# Substitutions in a nanobody against a cytochrome c oxidase subunit

A tryptophan on a helix of the target, a cytochrome c oxidase subunit from Ditrysia, meets all three binding loops (CDR1, CDR2 and CDR3) of the starting nanobody. All structures and effects described here come from computation, not from experiment.

Target sequence: MPEMIKSPADIKTAPFDPRFPNQNQTRYCYSSYLDFHRCQKVRGEKYEPCYYFQRCFKSLCPNEWVEKWDSQRAEGTFAGRI

Starting nanobody: QVQLQESGGGLVQAGGSLRLSCAASEHNSIIIAIGWFRQAPGKEREFVAAINLMNRSTYYADSVKGRFTISRDNAKRTQYLQMSSLKPEDTAVYYCAAEVMEIYYDDFETETYWGQGTQVTVSS

Here is the predicted structure of the unmutated complex.
């Protein structure tokens, strides 16, 4: 049963298209979240330039995603590299 | 893994309404987008509606605009497709879908998860 389920592709109705959301925004949300915490690990929590990344991910990421990732980091289950 | 369960399908007369539900299992993953697709006998599966969970934008196929509404209850992890002014050509198996973020160290990949489908039959 080799049924590969795919989005309807190419009548210019690319309706389940990663542009909707824009995949670039999703990747920037995630990379900014990582960069903030990586910056703090290296430079400490009082290092002001790290907070540029926090402003980025707070503007881009849904609060629910950030809350889930924060909980995962606290529990040691976050899959991202920090 | 995200598991999706559709419900609410059935038989309805033309002009009628029906509400489909899709519940997601408890999971540790981020759902980026949710949507509905349908497949009628002898036809290719086609897009019906989607909602972008990053920015809440909604999208509809031209054939259903103005008649169908997608929505989501985040607390219940459930999405809905409200179908109104149904036509016999809306007869199909309706599938719920979710685009999920799969985190891998410095990056992520996306993967689509599908429900089992629910039959909608619109009689003339």
């Amino acid at each position: 049963m080799p049924e590969m389920i795919k989005s309807p592709a190419d009548i210019k109705t690319a309706p389940f298209d990663p542009r909707f959301p824009n995949q670039n925004q999703t990747r920037y949300c995630y990379s900014s979240y990582l960069d903030f915490h990586r910056c703090q690990k290296v430079r400490g929590e009082k290092y002001e330039p790290c907070y540029y990344f926090q402003r980025c991910f707070k503007s881009l990421c849904p609060n629910e995603w950030v809350e889930k990732w924060d909980s995962q980091r606290a529990e040691g289950t976050f899959a991202g590299r920090i | 893994q995200v598991q999706l369960q559709e419900s609410g399908g059935g038989l309805v007369q033309a002009g009628g309404s029906l509400r489909l539900s899709c519940a997601a299992s408890e999971h540790n993953s981020i759902i980026i987008a949710i949507g509905w697709f349908r497949q009628a006998p002898g036809k290719e599966r086609e897009f019906v509606a989607a909602i972008n969970l990053m920015n809440r934008s909604t999208y509809y196929a031209d054939s259903v605009k103005g008649r169908f509404t997608i929505s989501r209850d985040n607390a219940k992890r459930t999405q809905y497709l409200q179908m109104s002014s149904l036509k016999p050509e809306d007869t199909a198996v309706y599938y719920c879908a979710a685009e999920v973020m799969e985190i891998y160290y410095d990056d992520f990949e996306t993967e689509t998860y599908w429900g089992q489908g629910t039959q909608v039959t619109v009689s003339s």

Numbering runs sequentially along each chain and follows no antibody scheme. The tryptophan is target Trp65, and the site also includes Trp69, Tyr30, a loop bearing Phe16 and Phe20, and several arginines. Each candidate makes substitutions in the parent, meaning the best binder so far.

## Asp107 to Trp

Problem: Asp107 in CDR3 forms a salt bridge with target Arg27. How does Asp107 to Trp alter recognition of the target?

Solution: Predicted recognition worsens, and the parent stays. The candidate has no reliable modelled placement. Trading a charge partner for a bulky neutral ring is a plausible cause.

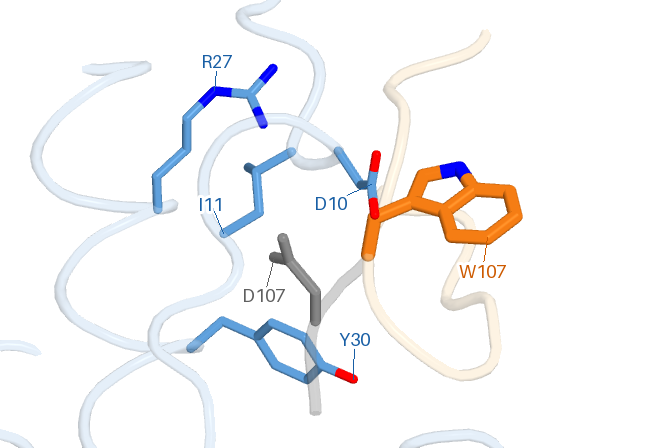
Asp107 to Trp, with the old side chain gray, the new one orange, and target residues including Arg27 and Tyr30 blue. Only one of the repeated predictions is pictured each time, with dashes for its possible hydrogen bonds; some don't hold up in repeat predictions, and the text doesn't count them.

## Glu99 to Trp

Problem: Glu99 in CDR3 rests against target Phe16. Could Glu99 to Trp weaken the interaction?

Solution: Yes, weaker binding is predicted, so Glu99 stays. Tryptophan lies against target Pro18 and Arg19 instead, and the binder shifts, exchanging contacts at target Phe16 and Lys68. The ring may be too large for the original arrangement.

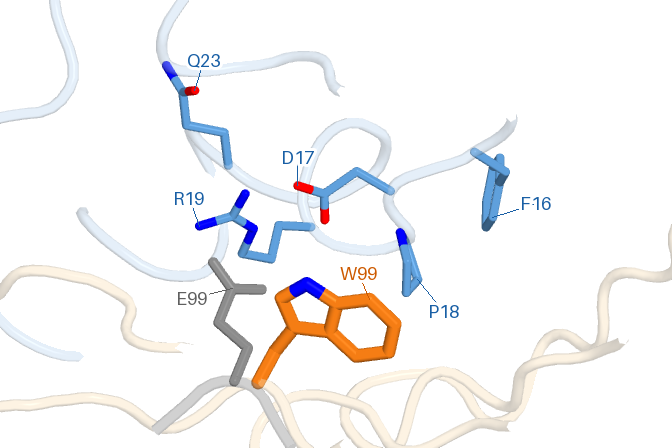
Glu99 to Trp beside target Phe16, Pro18 and Arg19.

## Asn52 to Asp

Problem: Asn52 in CDR2 touches target Pro21. Does Asn52 to Asp leave affinity intact?

Solution: Yes, computed affinity is about the same, and the parent is retained. Aspartate finds no lasting partner, and binder Phe37 and Glu99 leave target Phe16 as the pose moves. These contacts seem to contribute little here.

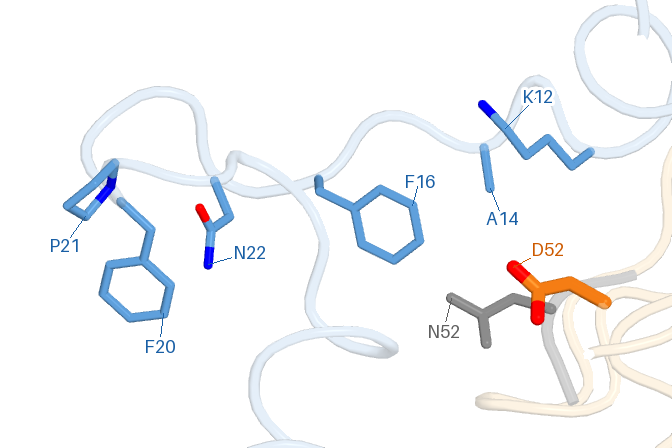
Asn52 to Asp with target Phe16, Phe20 and Pro21.

## Ile30 to Val

Problem: Ile30 in CDR1 nestles against target Trp65, Lys68 and Trp69. How would you describe the impact of Ile30 to Val?

Solution: Positive, by prediction, and this candidate becomes the parent. Valine keeps both tryptophan contacts but leaves Lys68. Being one carbon smaller, it may let the binder settle more comfortably against the rings.

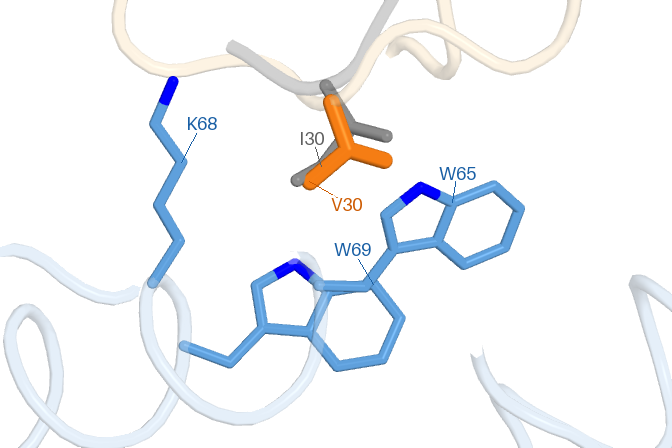
Ile30 to Val with target Trp65, Lys68 and Trp69.

## Val30 to Tyr

Problem: Binder Val30 now sits on target Trp65 and Trp69. Does Val30 to Tyr bring stronger binding than the parent's?

Solution: No, predicted binding weakens greatly, and valine stays. No dependable pose emerges. Since valine also outperforms isoleucine, the space by the tryptophans is probably too tight for an aromatic ring.

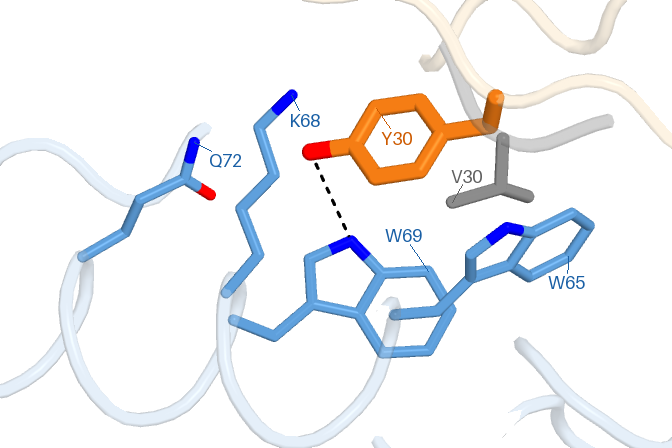
Val30 to Tyr near target Trp65, Lys68, Trp69 and Gln72.

## Val30 to Tyr and Tyr113 to Arg

Problem: Binder Val30 contacts the two target tryptophans, while Tyr113 in CDR3 has no steady partner. Could you say whether Val30 to Tyr with Tyr113 to Arg is favourable?

Solution: No, the pair is computed to be very unfavourable and is dropped. Placement is again uncertain. Tyrosine at binder position 30 does great harm alone, and the arginine fails to rescue it.

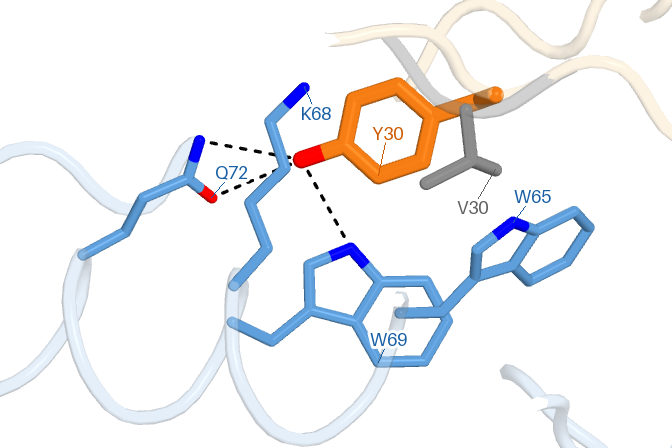
Val30 to Tyr from this pair, with target Trp65 and Trp69.

## Tyr105 to Leu

Problem: Tyr105 in CDR3 makes a backbone-to-backbone hydrogen bond with target Arg81. How does Tyr105 to Leu alter recognition?

Solution: Modelled recognition is essentially unchanged, so the parent stands. Leucine keeps that bond, leans on Arg81 and bonds through its backbone to target Tyr30. The main chain appears to matter more here than the side chain.

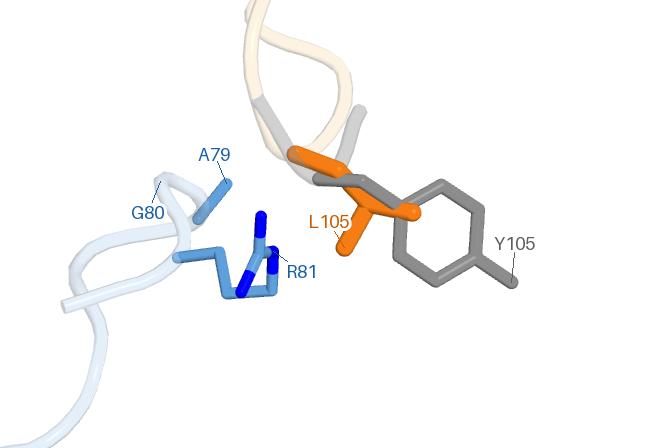
Tyr105 to Leu alongside target Ala79, Gly80 and Arg81.

## Met54 to Gln

Problem: Met54 in CDR2 lies among target Pro21, Gln25, Thr26, Pro62 and Trp65. Could Met54 to Gln weaken the interaction?

Solution: Unlikely; it is expected to stay similar, and methionine remains. Glutamine, also flexible and uncharged, keeps most of the packing and hydrogen-bonds to target Thr26 and the backbones of Gln25 and Leu60. Binder Arg56 loses its salt bridge to target Glu64, perhaps offsetting those gains.

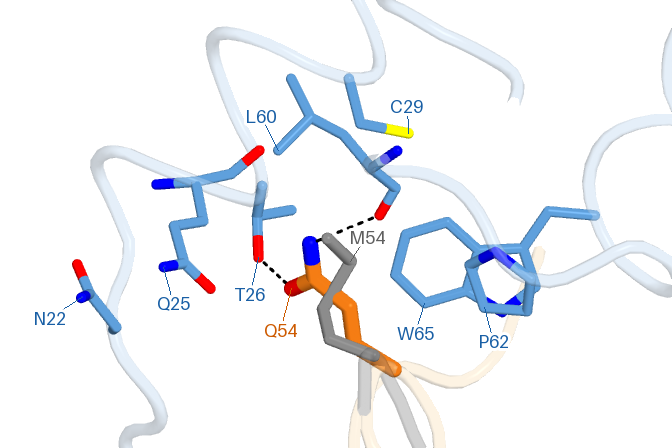
Met54 to Gln among target Gln25, Thr26, Leu60, Pro62 and Trp65.

## Val30 to Ile and Asp106 to Trp

Problem: Binder Val30 touches target Trp65 and Trp69, and Asp106 in CDR3 pairs with target Arg38. Do Val30 to Ile and Asp106 to Trp leave affinity intact?

Solution: No, predicted affinity drops, and neither is kept. Isoleucine regains target Lys68, while tryptophan lies on target Arg81 and the salt bridge disappears. Both may contribute, as one reverses an earlier gain and the other removes a charge pair.

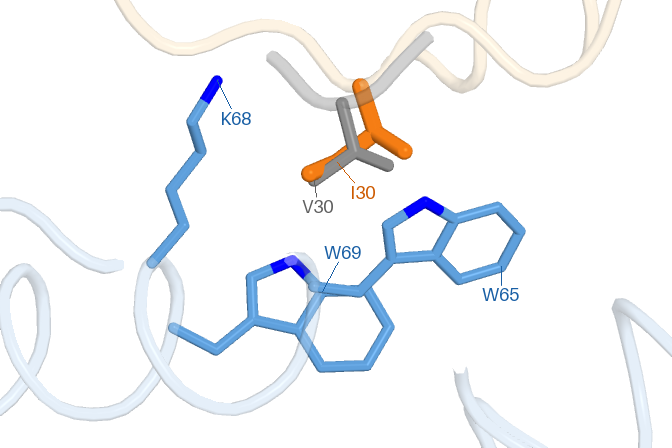
Val30 to Ile against target Trp65, Lys68 and Trp69.

## Tyr59 to Ile and Asp106 to Gln

Problem: Tyr59 in CDR2 has no stable contact in the parent, while binder Asp106 bridges to target Arg38. What is the impact of Tyr59 to Ile with Asp106 to Gln?

Solution: Negative, according to the prediction, so the parent stays. In a shifted pose, isoleucine only grazes target Asp17, and glutamine just reaches target Arg81. The missing charge is a reasonable suspect, though the two effects cannot be separated.

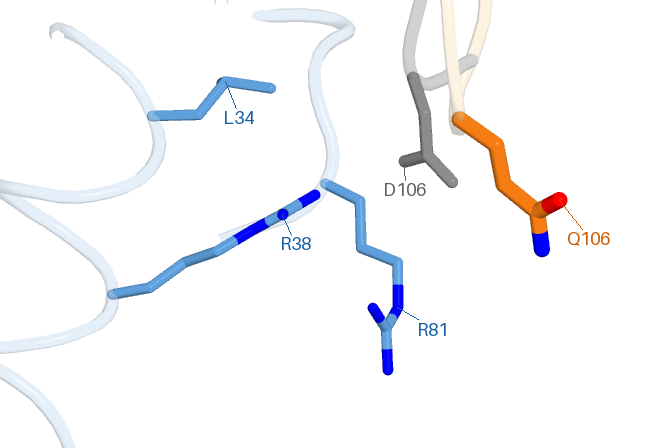
Asp106 to Gln with target Leu34, Arg38 and Arg81.

## Asp106 to Gly

Problem: Binder Asp106 holds its salt bridge with target Arg38. Does Asp106 to Gly alone bring stronger binding?

Solution: No, computed binding weakens sharply, and aspartate stays. The complex cannot be modelled with confidence. Glycine removes the charge and loosens the backbone, either of which could unsettle the loop beside the target's arginines.

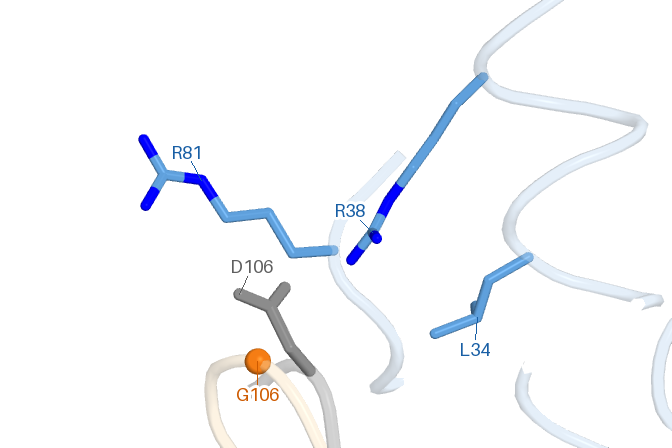
Asp106 to Gly near target Leu34, Arg38 and Arg81.

## Leu53 to Phe

Problem: Leu53 in CDR2 only brushes target Pro62. Is Leu53 to Phe a favourable change?

Solution: Yes, it is predicted to be favourable and gives the new parent. Phenylalanine also scarcely reaches Pro62, but the pose shifts, bringing binder Val30 onto target Lys68 and binder Met101 onto target Tyr30. The benefit may therefore be indirect.

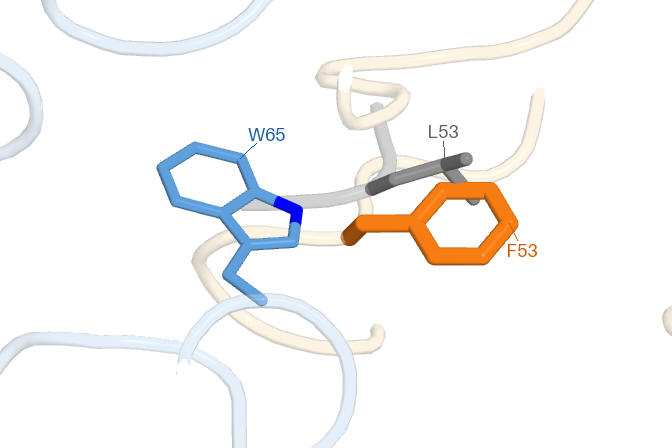
Leu53 to Phe with target Trp65.

## Met101 to Phe and Ile103 to Leu

Problem: In CDR3, Met101 contacts target Tyr30, Trp65 and Trp69, and Ile103 contacts target Tyr30, Trp69, Phe78 and Ala79. How do Met101 to Phe and Ile103 to Leu alter recognition?

Solution: Predicted recognition becomes far worse, and the pair is discarded. No trustworthy pose results. Both new residues are hydrophobic, which suggests that shape matters on this aromatic surface, but either could be responsible.

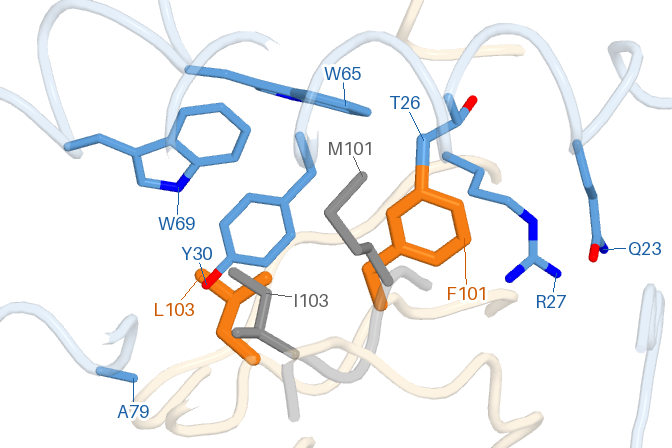
Met101 to Phe and Ile103 to Leu with target Tyr30, Trp65, Trp69 and Ala79.

## Met54 to Asp

Problem: Binder Met54 still lies among target Pro21, Gln25, Thr26, Pro62 and Trp65. Could Met54 to Asp weaken the interaction?

Solution: Yes, a large loss is predicted, so methionine stays. Aspartate hydrogen-bonds to target Asn22 and Thr26 but gives up packing against Pro21, Gln25 and Thr26 as the binder moves. Because glutamine is tolerated, the likely trouble is charge or shorter reach, rather than polarity itself.

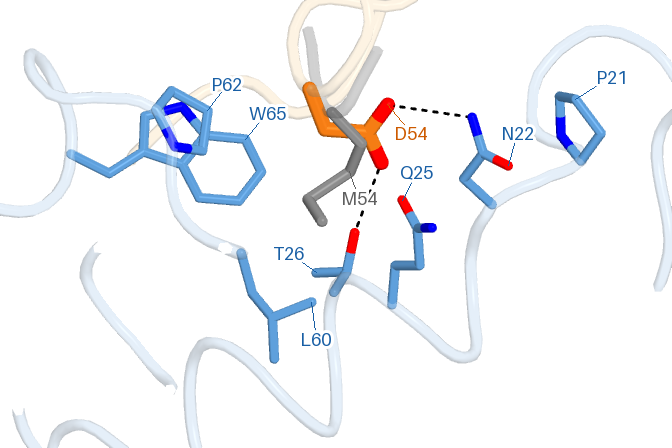
Met54 to Asp among target Asn22, Thr26, Pro62 and Trp65.

## Met54 to Phe and Asp106 to Tyr

Problem: Binder Met54 occupies the same niche, and Asp106 now pairs with target Arg38 and Arg81. Do Met54 to Phe and Asp106 to Tyr leave affinity intact?

Solution: No, computed affinity falls steeply, and the parent stands. Phenylalanine keeps most of methionine's neighbours and reaches target Cys29, while tyrosine rests on target Arg81 without either salt bridge. CDR1 also loses contacts with target Lys68. The lost charge could explain much of this, leaving phenylalanine's own effect unknown.

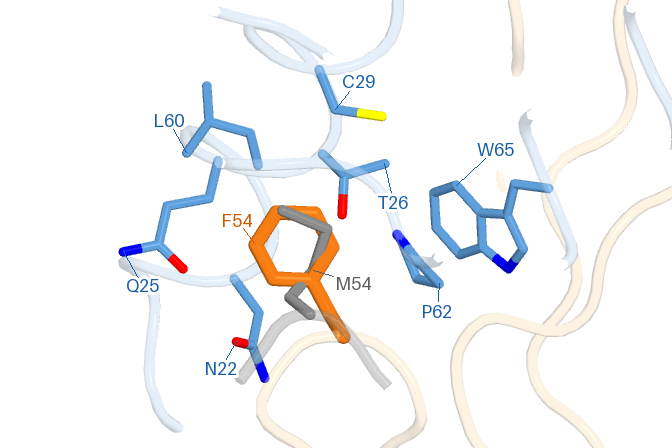
Met54 to Phe among target Gln25, Thr26, Cys29, Pro62 and Trp65.

## Met101 to Trp and Thr112 to Tyr

Problem: Binder Met101 lies against target Tyr30, Trp65 and Trp69, while Thr112 in CDR3 has no regular partner. How would you describe the impact of Met101 to Trp with Thr112 to Tyr?

Solution: Strongly negative in the prediction, so neither is adopted. The binder's position is unresolved. Both candidates with a ring at position 101 fare badly, hinting at crowding, although neither isolates that change.

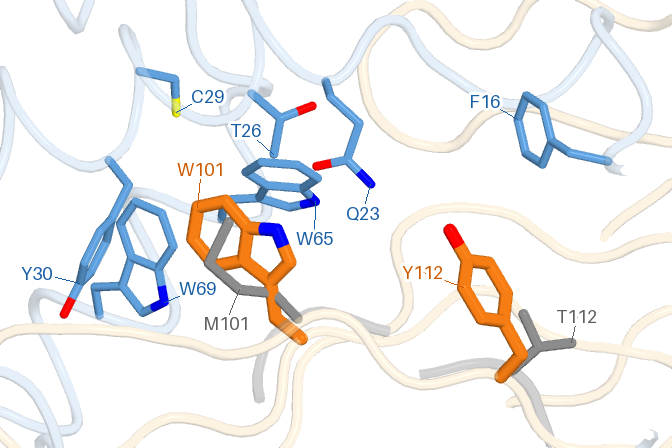
Met101 to Trp and Thr112 to Tyr, laid onto the parent's pose, with target Phe16, Tyr30, Trp65 and Trp69.

## Ala98 to Lys and Tyr105 to Gly

Problem: In CDR3, Ala98 makes no steady contact, and the Tyr105 backbone bonds to target Tyr30 and Arg81. Do Ala98 to Lys and Tyr105 to Gly bring stronger binding?

Solution: Yes, stronger binding is predicted, and both enter the parent. Glycine keeps the backbone bonds, while lysine finds no lasting partner. Binder Thr112 gains target Phe16, and binder Ser29 loses its bond to target Lys68. These contacts do not clearly explain the gain, and neither substitution can take sole credit.

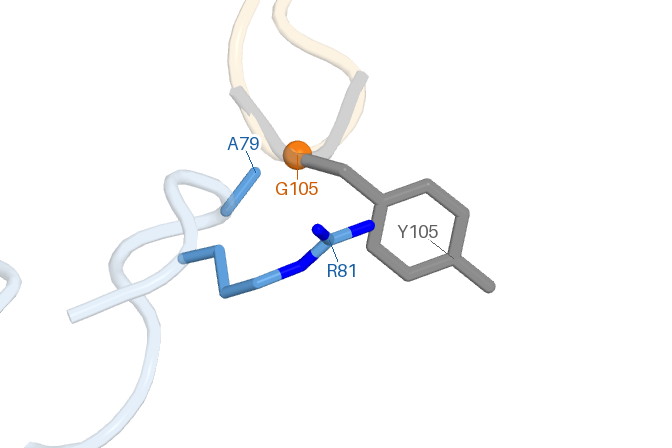
Tyr105 to Gly beside target Ala79 and Arg81.

## Asn52 to Met and Ala97 to Thr

Problem: Binder Asn52 touches target Pro21, and Ala97 at the base of CDR3 has no stable target contact. Could you say whether Asn52 to Met with Ala97 to Thr is favourable?

Solution: No, the pair is computed to be highly unfavourable and is dropped. Neither new residue engages the target steadily, and the displaced binder loses packing against target Arg19 and Phe20. Aspartate at position 52 gives up Pro21 harmlessly, so this wider disturbance seems the likelier cause.

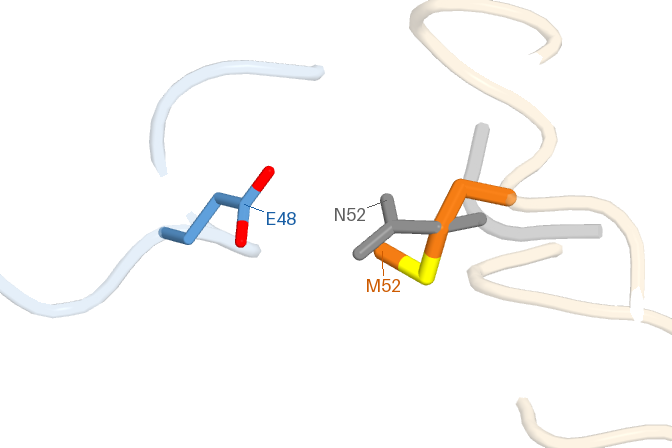
Asn52 to Met, with the parent laid onto the new pose and target Glu48 shown.

## What the target wants from a binder

The best design carries Ile30 to Val, Leu53 to Phe, Ala98 to Lys and Tyr105 to Gly. It is predicted to bind far better than the starting nanobody, with moderate confidence in the modelled interface.

Final sequence: QVQLQESGGGLVQAGGSLRLSCAASEHNSVIIAIGWFRQAPGKEREFVAAINFMNRSTYYADSVKGRFTISRDNAKRTQYLQMSSLKPEDTAVYYCAKEVMEIYGDDFETETYWGQGTQVTVSS

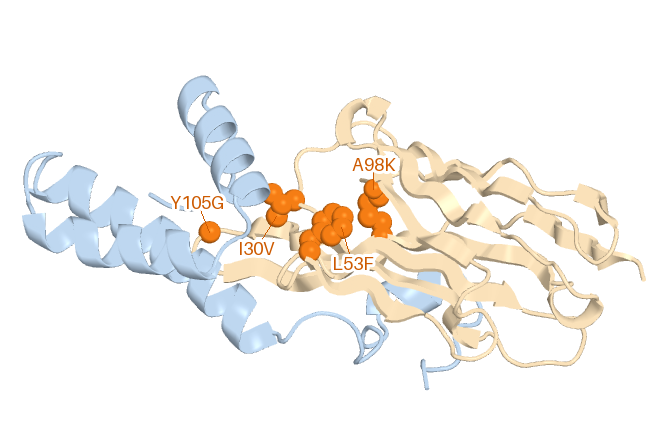
The whole final complex, with the target pale blue, the binder pale orange and side chains that differ from the start as orange spheres.

Against target Trp65, Trp69 and Tyr30, the predictions favour aliphatic binder side chains: a small valine at 30, with methionine retained at 101 and isoleucine at 103. Binder position 54 suits a flexible, uncharged residue such as methionine or glutamine, and phenylalanine is preferred to leucine at 53.

Facing the target's arginines, the predictions favour acids, with binder Asp106 meeting Arg38 and Arg81 and binder Asp107 meeting Arg27. Binder position 105 works through its backbone and accepts varied side chains.

They argue against tyrosine at binder position 30, aspartate at 54, and giving up the acid at 106 or 107. Tryptophan at 99 is also disfavoured, as are, less certainly, rings at 101.